# Tuning a nanobody against a Pontibacter ketosteroid isomerase-like protein

The target is a ketosteroid isomerase-like protein from Pontibacter, or possibly one domain of it. The site spans several strands and their neighboring loops and helices, with aromatic side chains among many small residues.

Target sequence: MKLTLLLALLLCALQAANTRDEALEDLANAEHRFAATSVKKGFHQAFVEHLAGDGLVFAPSPTNGKKLHAEAPESKALLTWYPAYADISSSLDWGYTTGPYAFKAAPEDTATAGAGFYLSVWKKQPDGQWKVAIDMGNSFAPNLLKEEVYRPAPAPENKPAKGTTEGLLTQDVKPVQPYFEETLIYRHGAYPVKYKDVIIEPAANVRYSNLGHDLSPAADMAYTYGRYSQPTAKGTETGYYLKVWRVLGGEWRLVAHNLVPERK

Starting nanobody: QVKLQESGGGLVQPGGSLRLSCASSVPDVIFNFMGWYRQAPGKQRELVAGIDLDRGTYYADSVKGRFTISRDDAKNTVFLQMNSLTTEDTAVYYCNAFFDEGSLFYNYWGQGTQVTVSS

Modelled complex:
Amino acid sequence: MKLTLLLALLLCALQAANTRDEALEDLANAEHRFAATSVKKGFHQAFVEHLAGDGLVFAPSPTNGKKLHAEAPESKALLTWYPAYADISSSLDWGYTTGPYAFKAAPEDTATAGAGFYLSVWKKQPDGQWKVAIDMGNSFAPNLLKEEVYRPAPAPENKPAKGTTEGLLTQDVKPVQPYFEETLIYRHGAYPVKYKDVIIEPAANVRYSNLGHDLSPAADMAYTYGRYSQPTAKGTETGYYLKVWRVLGGEWRLVAHNLVPERK
Amino acid sequence: QVKLQESGGGLVQPGGSLRLSCASSVPDVIFNFMGWYRQAPGKQRELVAGIDLDRGTYYADSVKGRFTISRDDAKNTVFLQMNSLTTEDTAVYYCNAFFDEGSLFYNYWGQGTQVTVSS
Repeated sequence: MKLTLLLALLLCALQAANTRDEALEDLANAEHRFAATSVKKGFHQAFVEHLAGDGLVFAPSPTNGKKLHAEAPESKALLTWYPAYADISSSLDWGYTTGPYAFKAAPEDTATAGAGFYLSVWKKQPDGQWKVAIDMGNSFAPNLLKEEVYRPAPAPENKPAKGTTEGLLTQDVKPVQPYFEETLIYRHGAYPVKYKDVIIEPAANVRYSNLGHDLSPAADMAYTYGRYSQPTAKGTETGYYLKVWRVLGGEWRLVAHNLVPERK
Repeated sequence: QVKLQESGGGLVQPGGSLRLSCASSVPDVIFNFMGWYRQAPGKQRELVAGIDLDRGTYYADSVKGRFTISRDDAKNTVFLQMNSLTTEDTAVYYCNAFFDEGSLFYNYWGQGTQVTVSS
């Protein structure tokens, strides 16, 4: 290989990394604009403006979020949040964000009335704007809130392989989920934890019923959502799930596993 | 529409006690947070006491040791026991309840009940 060709390959790799980092920063800035709209115009209007036209929220079942929030009664409450983590697909047009949120019954309050961790999947629209495609919050007691330092996902060492829809949907409903050490496990009533720090195997005996999915154009990022059931000491718990997936080592792996029980 | 209804307000002498109650008409909901706020004439509304799902409590410094918040989930009711009242406790007291359901937040306010502390 000539020295000129080797230098060109190195420069292309450096430029590709810079382009990914810029796109990931643009996604994080879109999250900050979404959060700023909530402070300025209220959280219902923020969701109306920043959800995709077909964007889904859970109330408790998946539903059109623009419609839900546009029809909601006026609220004086203040919902704030910021990203703790963000990642982007290799096609640079899909990503996800997650972080703590806090809810105050009135803006002037010093006490927090509600808290939790959100999980949002974003898609770049044809006009170039980032919009939320699906969002699921998982709540916990406000005294569990702690400050998070934002960390963008590191660039992958190798170009991700493409996953398949068949492979994704097969994995989605398996009793044993493809966790890895950095999988973020959302637990209702508790602060999220990475799988490497889990004391009790998450989602043991959970059954999943898929209601939908989508894959990034590069097929290296996806989400799945649906209904779950889990036997517990107090009977069968049911609710809804949102999972975010990446292709790691040629296989679909969970990067986020979010279960929210519904009330009957 | 969920409604919260306060009761137990009224006129009381300094050093006296009152117990406020707030009943929710929402069936089969256990609120994540329930709180008592107050607004005195010419002042901003402030959170007086709050109680979360795990019975964790918050109190404003001005009421610590005198006020006690509690909740009865079976009756869907929150209480504020107010002891050793002073004229500075005179205000309209509002009940607030917060409930989430996945991606949507429900924030409910009552109409308020007047508490007047005067000799």

All structures and outcomes here are computed, not measured. Numbering is sequential along each chain rather than following an antibody scheme. Each mutant is compared with its parent, the best design so far.

## D52W

Problem: True or false: this CDR2 mutant binds less tightly than the parent.

Solution: False; it is predicted to bind more tightly. Aspartate only grazes target A141 and P142. Tryptophan rests against target A111, T112, A113 and P142 and hydrogen-bonds to the T112 and A113 backbone, apparently filling an underused surface. D52W is carried forward.

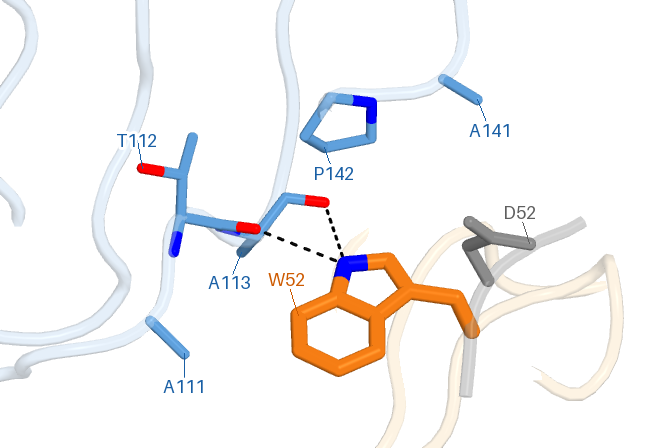
D52W beside target A111, T112, A113 and P142, with the old side chain gray, the new one orange and target residues blue. In every panel, a dashed line is a polar contact in that particular model; some don't hold up in repeat predictions, and the text doesn't count them.

## F33N/D100T/N107K

Problem: In which direction do these replacements push binding?

Solution: Sharply downward in the prediction, with no reliable pose. In the parent, F33 in CDR1 touches target A113, while CDR3's D100 and N107 hydrogen-bond to target S139 and the A105 backbone, respectively. No single replacement can be blamed.

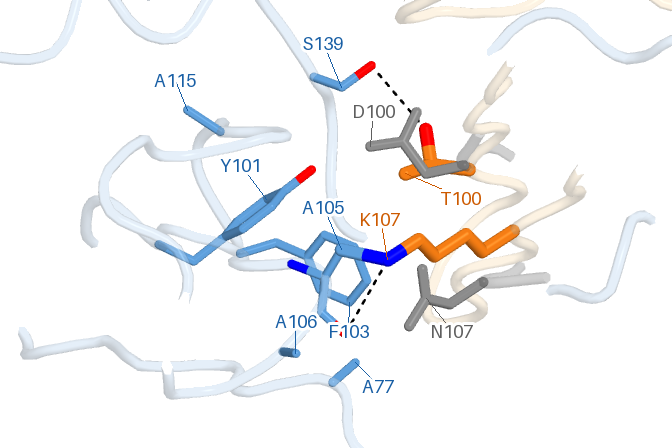
N107K and D100T near target F103, A105 and S139.

## F33L/E101A/G102D

Problem: Imagine the parent with these replacements. How would its affinity compare?

Solution: Predicted affinity is far lower, and the placement is uncertain. The parent's E101 lies against target P60 and R263, and its G102 skims target F58, G137 and V260. Trimming one and enlarging the other may disturb CDR3, but F33L could also be responsible.

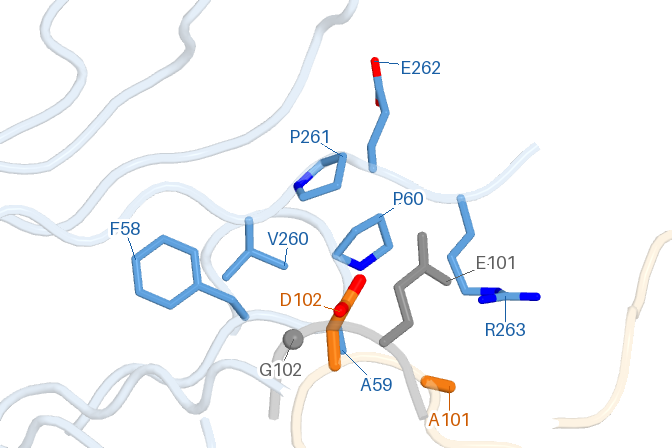
E101A and G102D near target F58, P60, V260 and R263.

## F33L

Problem: True or false: with F33L alone, the nanobody no longer binds as well.

Solution: True; predicted binding is much weaker. Leucine still touches target A113, although binder Y58 loses its hydrogen bond to target T110. These contacts hardly explain so large a drop.

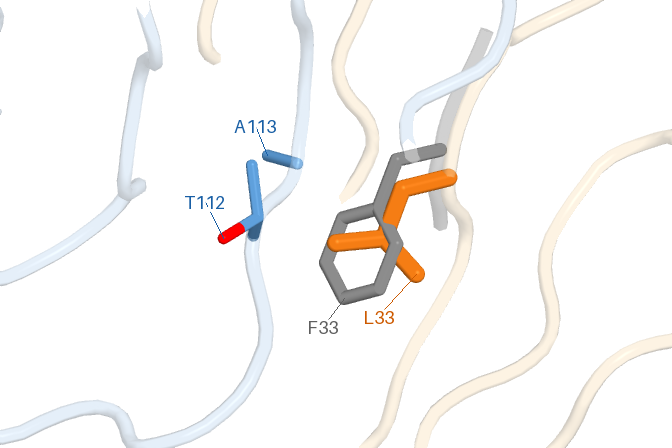
F33L beside target T112 and A113.

## F99P

Problem: Does this CDR3 replacement improve, impair or maintain binding?

Solution: It is expected to impair binding severely, leaving no trustworthy pose. The parent's phenylalanine leans on target R263. Proline removes that ring and restricts the backbone, which may distort the loop.

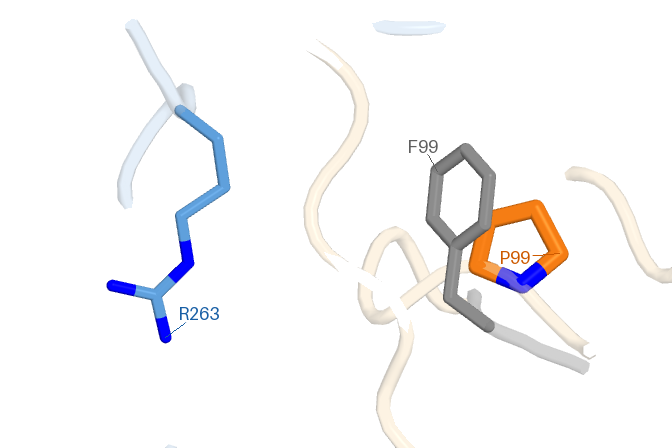
F99P near target R263.

## F33Q/F105L/N107F

Problem: True or false: this mutant binds less tightly than the parent.

Solution: False; predicted binding is roughly equal, in a shifted pose. Glutamine hydrogen-bonds to the target's A113 backbone. Leucine keeps target F43 and F103 but loses L79 and Y101. The new phenylalanine trades asparagine's hydrogen bond for added contact with target A77, still touching F103 and A105. Binder R45 replaces Y37 as the partner of target D109. Gains and losses seem to cancel, and the parent stays.

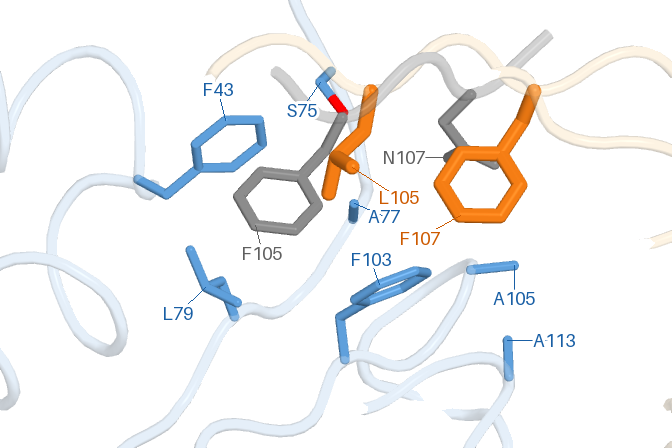
N107F and F105L among target F43, A77, L79, F103 and A105.

## G102Q/S103F/F105L

Problem: Which way do these CDR3 replacements move binding?

Solution: Steeply downward, with no dependable predicted pose. The parent's S103 pairs backbones with target F58 and hydrogen-bonds to the F58 and D135 backbone. Two bulkier residues may crowd this stretch, though their effects cannot be separated from F105L.

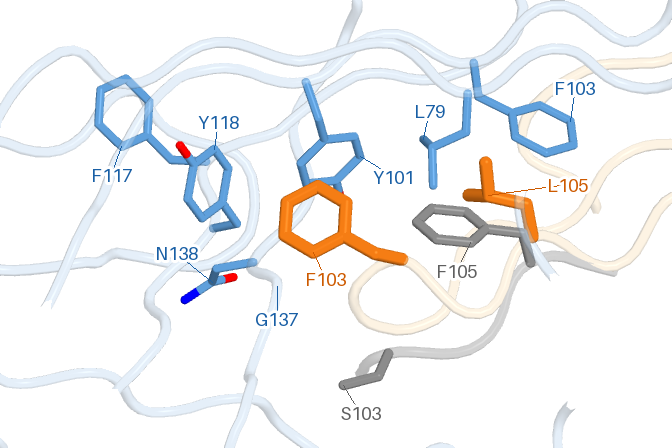
S103F and F105L, laid onto the parent's pose, near target L79, Y101, F103 and G137.

## F98Y

Problem: Suppose only this CDR3 residue changes. How does affinity compare?

Solution: Predicted affinity is much higher. Both rings sit against target F103, A113 and G114, and the added hydroxyl has no evident partner, so the contacts leave the gain unexplained. F98Y joins the parent.

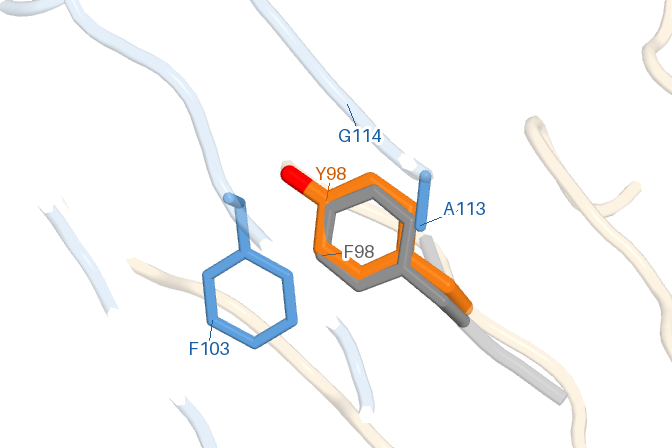
F98Y against target F103, A113 and G114.

## D100E

Problem: True or false: with D100E, the nanobody no longer binds as well.

Solution: True; it is predicted to bind less well. Aspartate hydrogen-bonds to target S139. Glutamate touches S139 but bonds to target Y101 instead. The charge is unchanged, so the extra length probably fits less well.

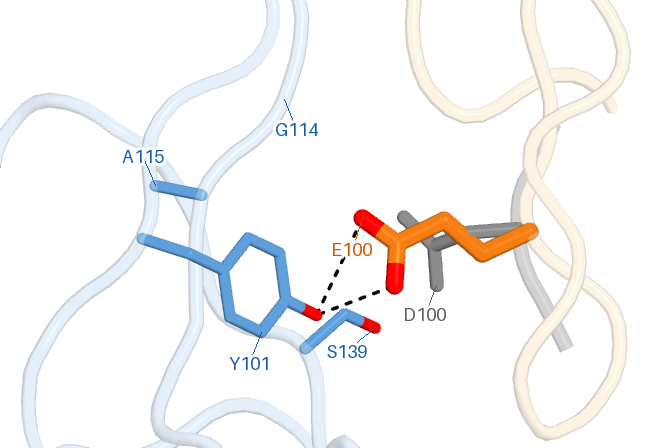
D100E near target Y101 and S139.

## Y98G/D100S/E101D

Problem: Estimate whether these replacements improve, impair or maintain binding.

Solution: They likely impair it greatly, and the modelled placement is unreliable. Glycine removes the ring against target F103, while the other replacements shorten side chains beside target S139 and R263. Any of these could matter.

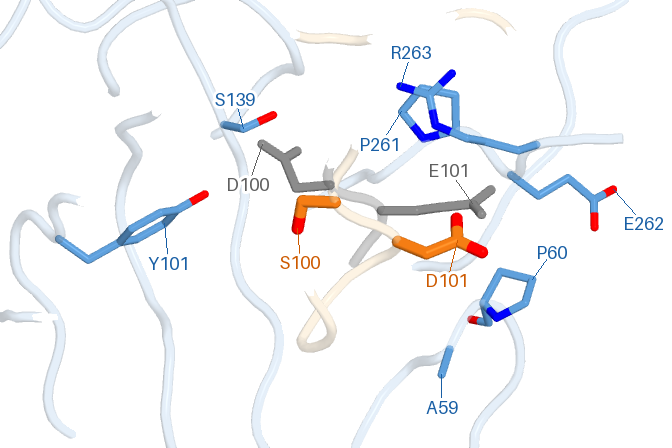
E101D and D100S near target P60, S139 and R263.

## N107A

Problem: True or false: this mutant binds less tightly than the parent.

Solution: True, and by a wide predicted margin. Alanine still touches target F103 but loses both the packing and the backbone hydrogen bond at target A105. Since phenylalanine was tolerated here in combination, reaching A105 may matter more than the bond itself.

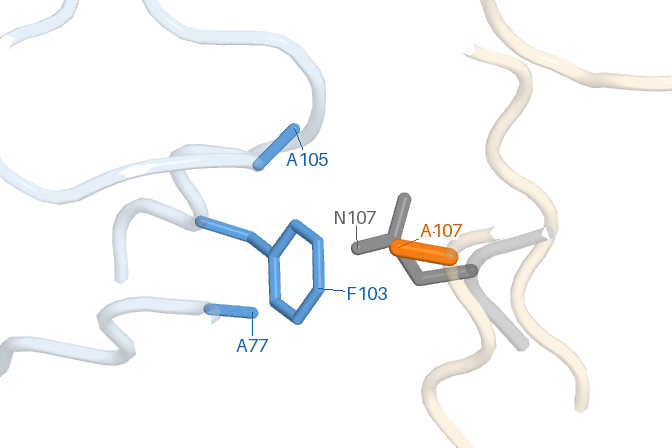
N107A beside target F103 and A105.

## W52M

Problem: In which direction does W52M push binding?

Solution: Far downward, by prediction. Methionine keeps only target P142, giving up A111, T112 and both backbone hydrogen bonds. Binder S103 also loses packing with target F58. A flexible chain lacking a hydrogen-bond donor seems a poor substitute for tryptophan.

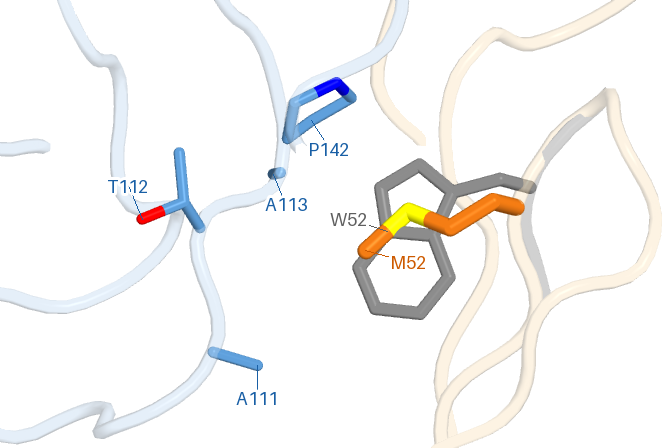
W52M near target A111, T112, A113 and P142.

## W52Y

Problem: Imagine tyrosine here instead. How would affinity compare with the parent's?

Solution: Predicted affinity is comparable. Tyrosine covers target T112, A113 and P142 and keeps the hydrogen bond to the T112 backbone. An aromatic ring with a donor appears to suffice. The parent retains tryptophan.

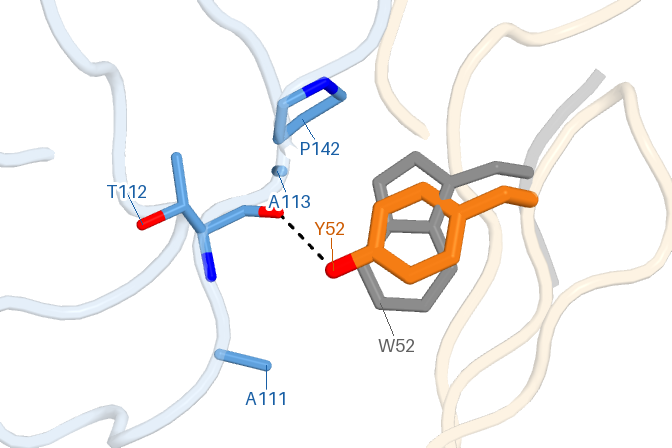
W52Y near target T112, A113 and P142.

## F99Y/E101Q/G102A

Problem: True or false: with these replacements, the nanobody no longer binds as well.

Solution: False; predicted binding improves. Tyrosine only brushes target R263. Glutamine stays against target P60 and E262, moving its hydrogen bond from the backbone of R263 to that of P261. Alanine touches target V260 and pairs backbones with G137. A snugger fit and less negative charge near E262 may help, but credit is shared. All three are kept.

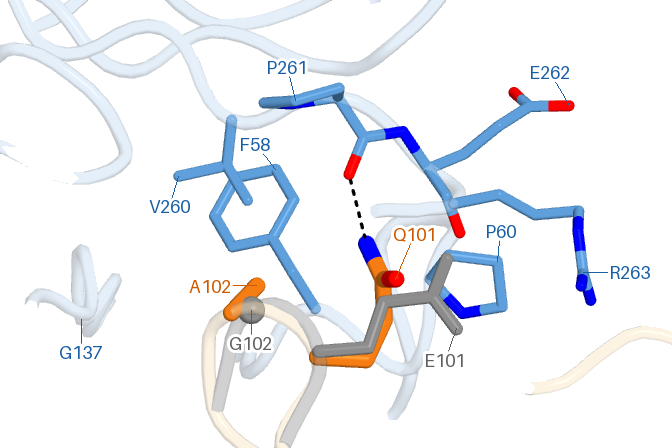
E101Q and G102A near target P60, G137, V260, P261 and E262.

## Y58L/D100W/S103G

Problem: Is binding improved, impaired or maintained?

Solution: It is expected to be heavily impaired, with no credible pose. The parent's Y58 in CDR2, D100 and S103 hydrogen-bond to target T110, S139 and the F58 backbone, respectively. Removing three polar side chains together plausibly unseats the nanobody.

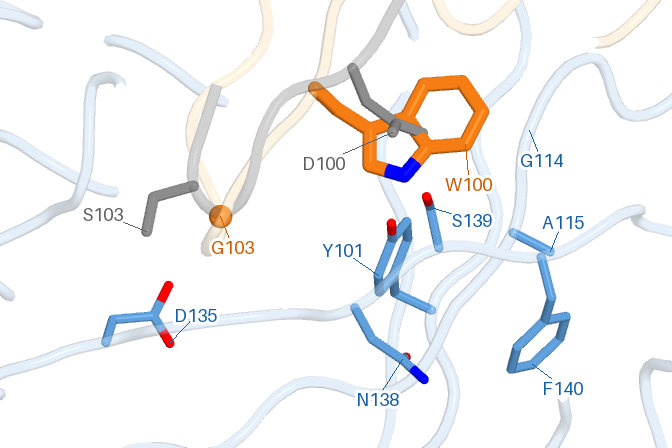
D100W and S103G near target Y101, D135 and S139.

## L53D

Problem: True or false: this CDR2 mutant binds less tightly than the parent.

Solution: True; predicted binding weakens. Neither side chain touches the target consistently, so contacts offer no explanation. An indirect effect on neighboring binder W52 is possible.

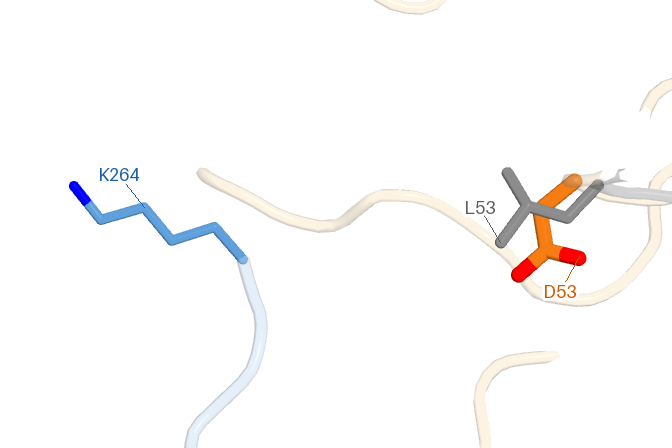
L53D shown with target K264.

## D28G/S103D/L104I

Problem: Which way do these replacements push binding?

Solution: Upward, in the prediction. Position 28 in CDR1 goes from no stable contact to grazing target K264. Aspartate at 103 preserves the pairing with target F58, adds M136 and bonds to the backbone of G137 instead of D135, despite D135's nearby like charge. Isoleucine keeps leucine's contacts with target A59 and L68. The added contacts may help, though no replacement is isolated. All three are carried forward.

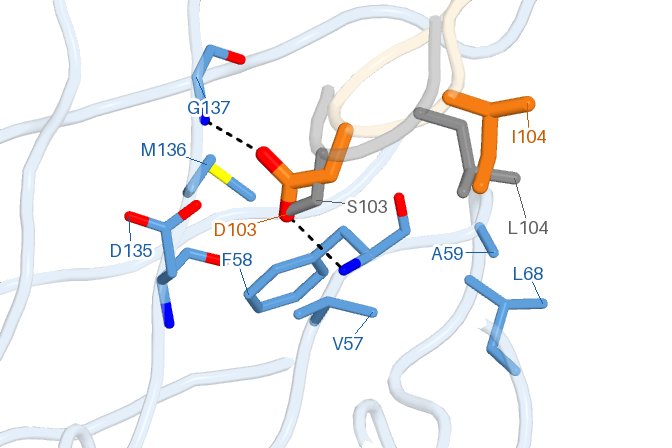
S103D and L104I among target F58, A59, L68, D135, M136 and G137.

## What this target wants

The best design is D28G/D52W/F98Y/F99Y/E101Q/G102A/S103D/L104I, predicted to bind far better than the starting nanobody and with a confidently modelled interface.

Final sequence: QVKLQESGGGLVQPGGSLRLSCASSVPGVIFNFMGWYRQAPGKQRELVAGIWLDRGTYYADSVKGRFTISRDDAKNTVFLQMNSLTTEDTAVYYCNAYYDQADIFYNYWGQGTQVTVSS

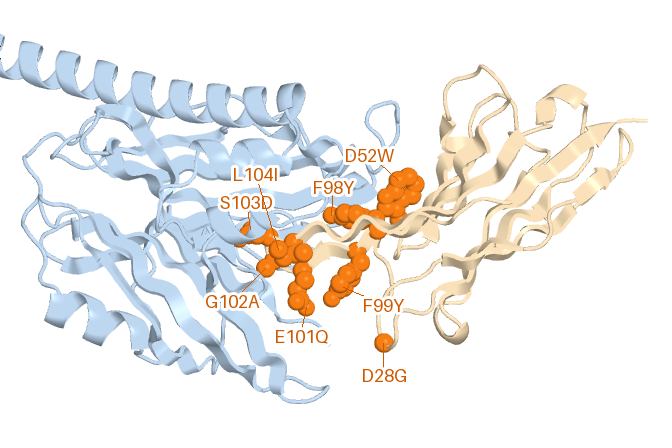
The final complex, with the target pale blue, the binder pale orange and side chains that differ from the start as orange spheres.

The predictions favor an aromatic hydrogen-bond donor, tryptophan or tyrosine, at binder position 52, facing target T112 and P142. CDR3 carries most of the remaining interface. It does best with tyrosine at 98 against target F103, aspartate at 100 beside target S139, and a side chain at 107 that reaches target A105.

The best design also has an aromatic ring at 99, glutamine at 101 and compact residues at 102 and 103, where the loop pairs with the target's F58 strand. Hydrophobic residues at 104 and 105 meet target L68 and F43. Its replacements in this stretch are supported only as groups.

The predictions disfavor leucine at binder position 33, methionine at 52, aspartate at 53, proline at 99, glutamate at 100 and alanine at 107. Combinations that add bulk at 102 and 103 or strip several polar contacts also fare poorly.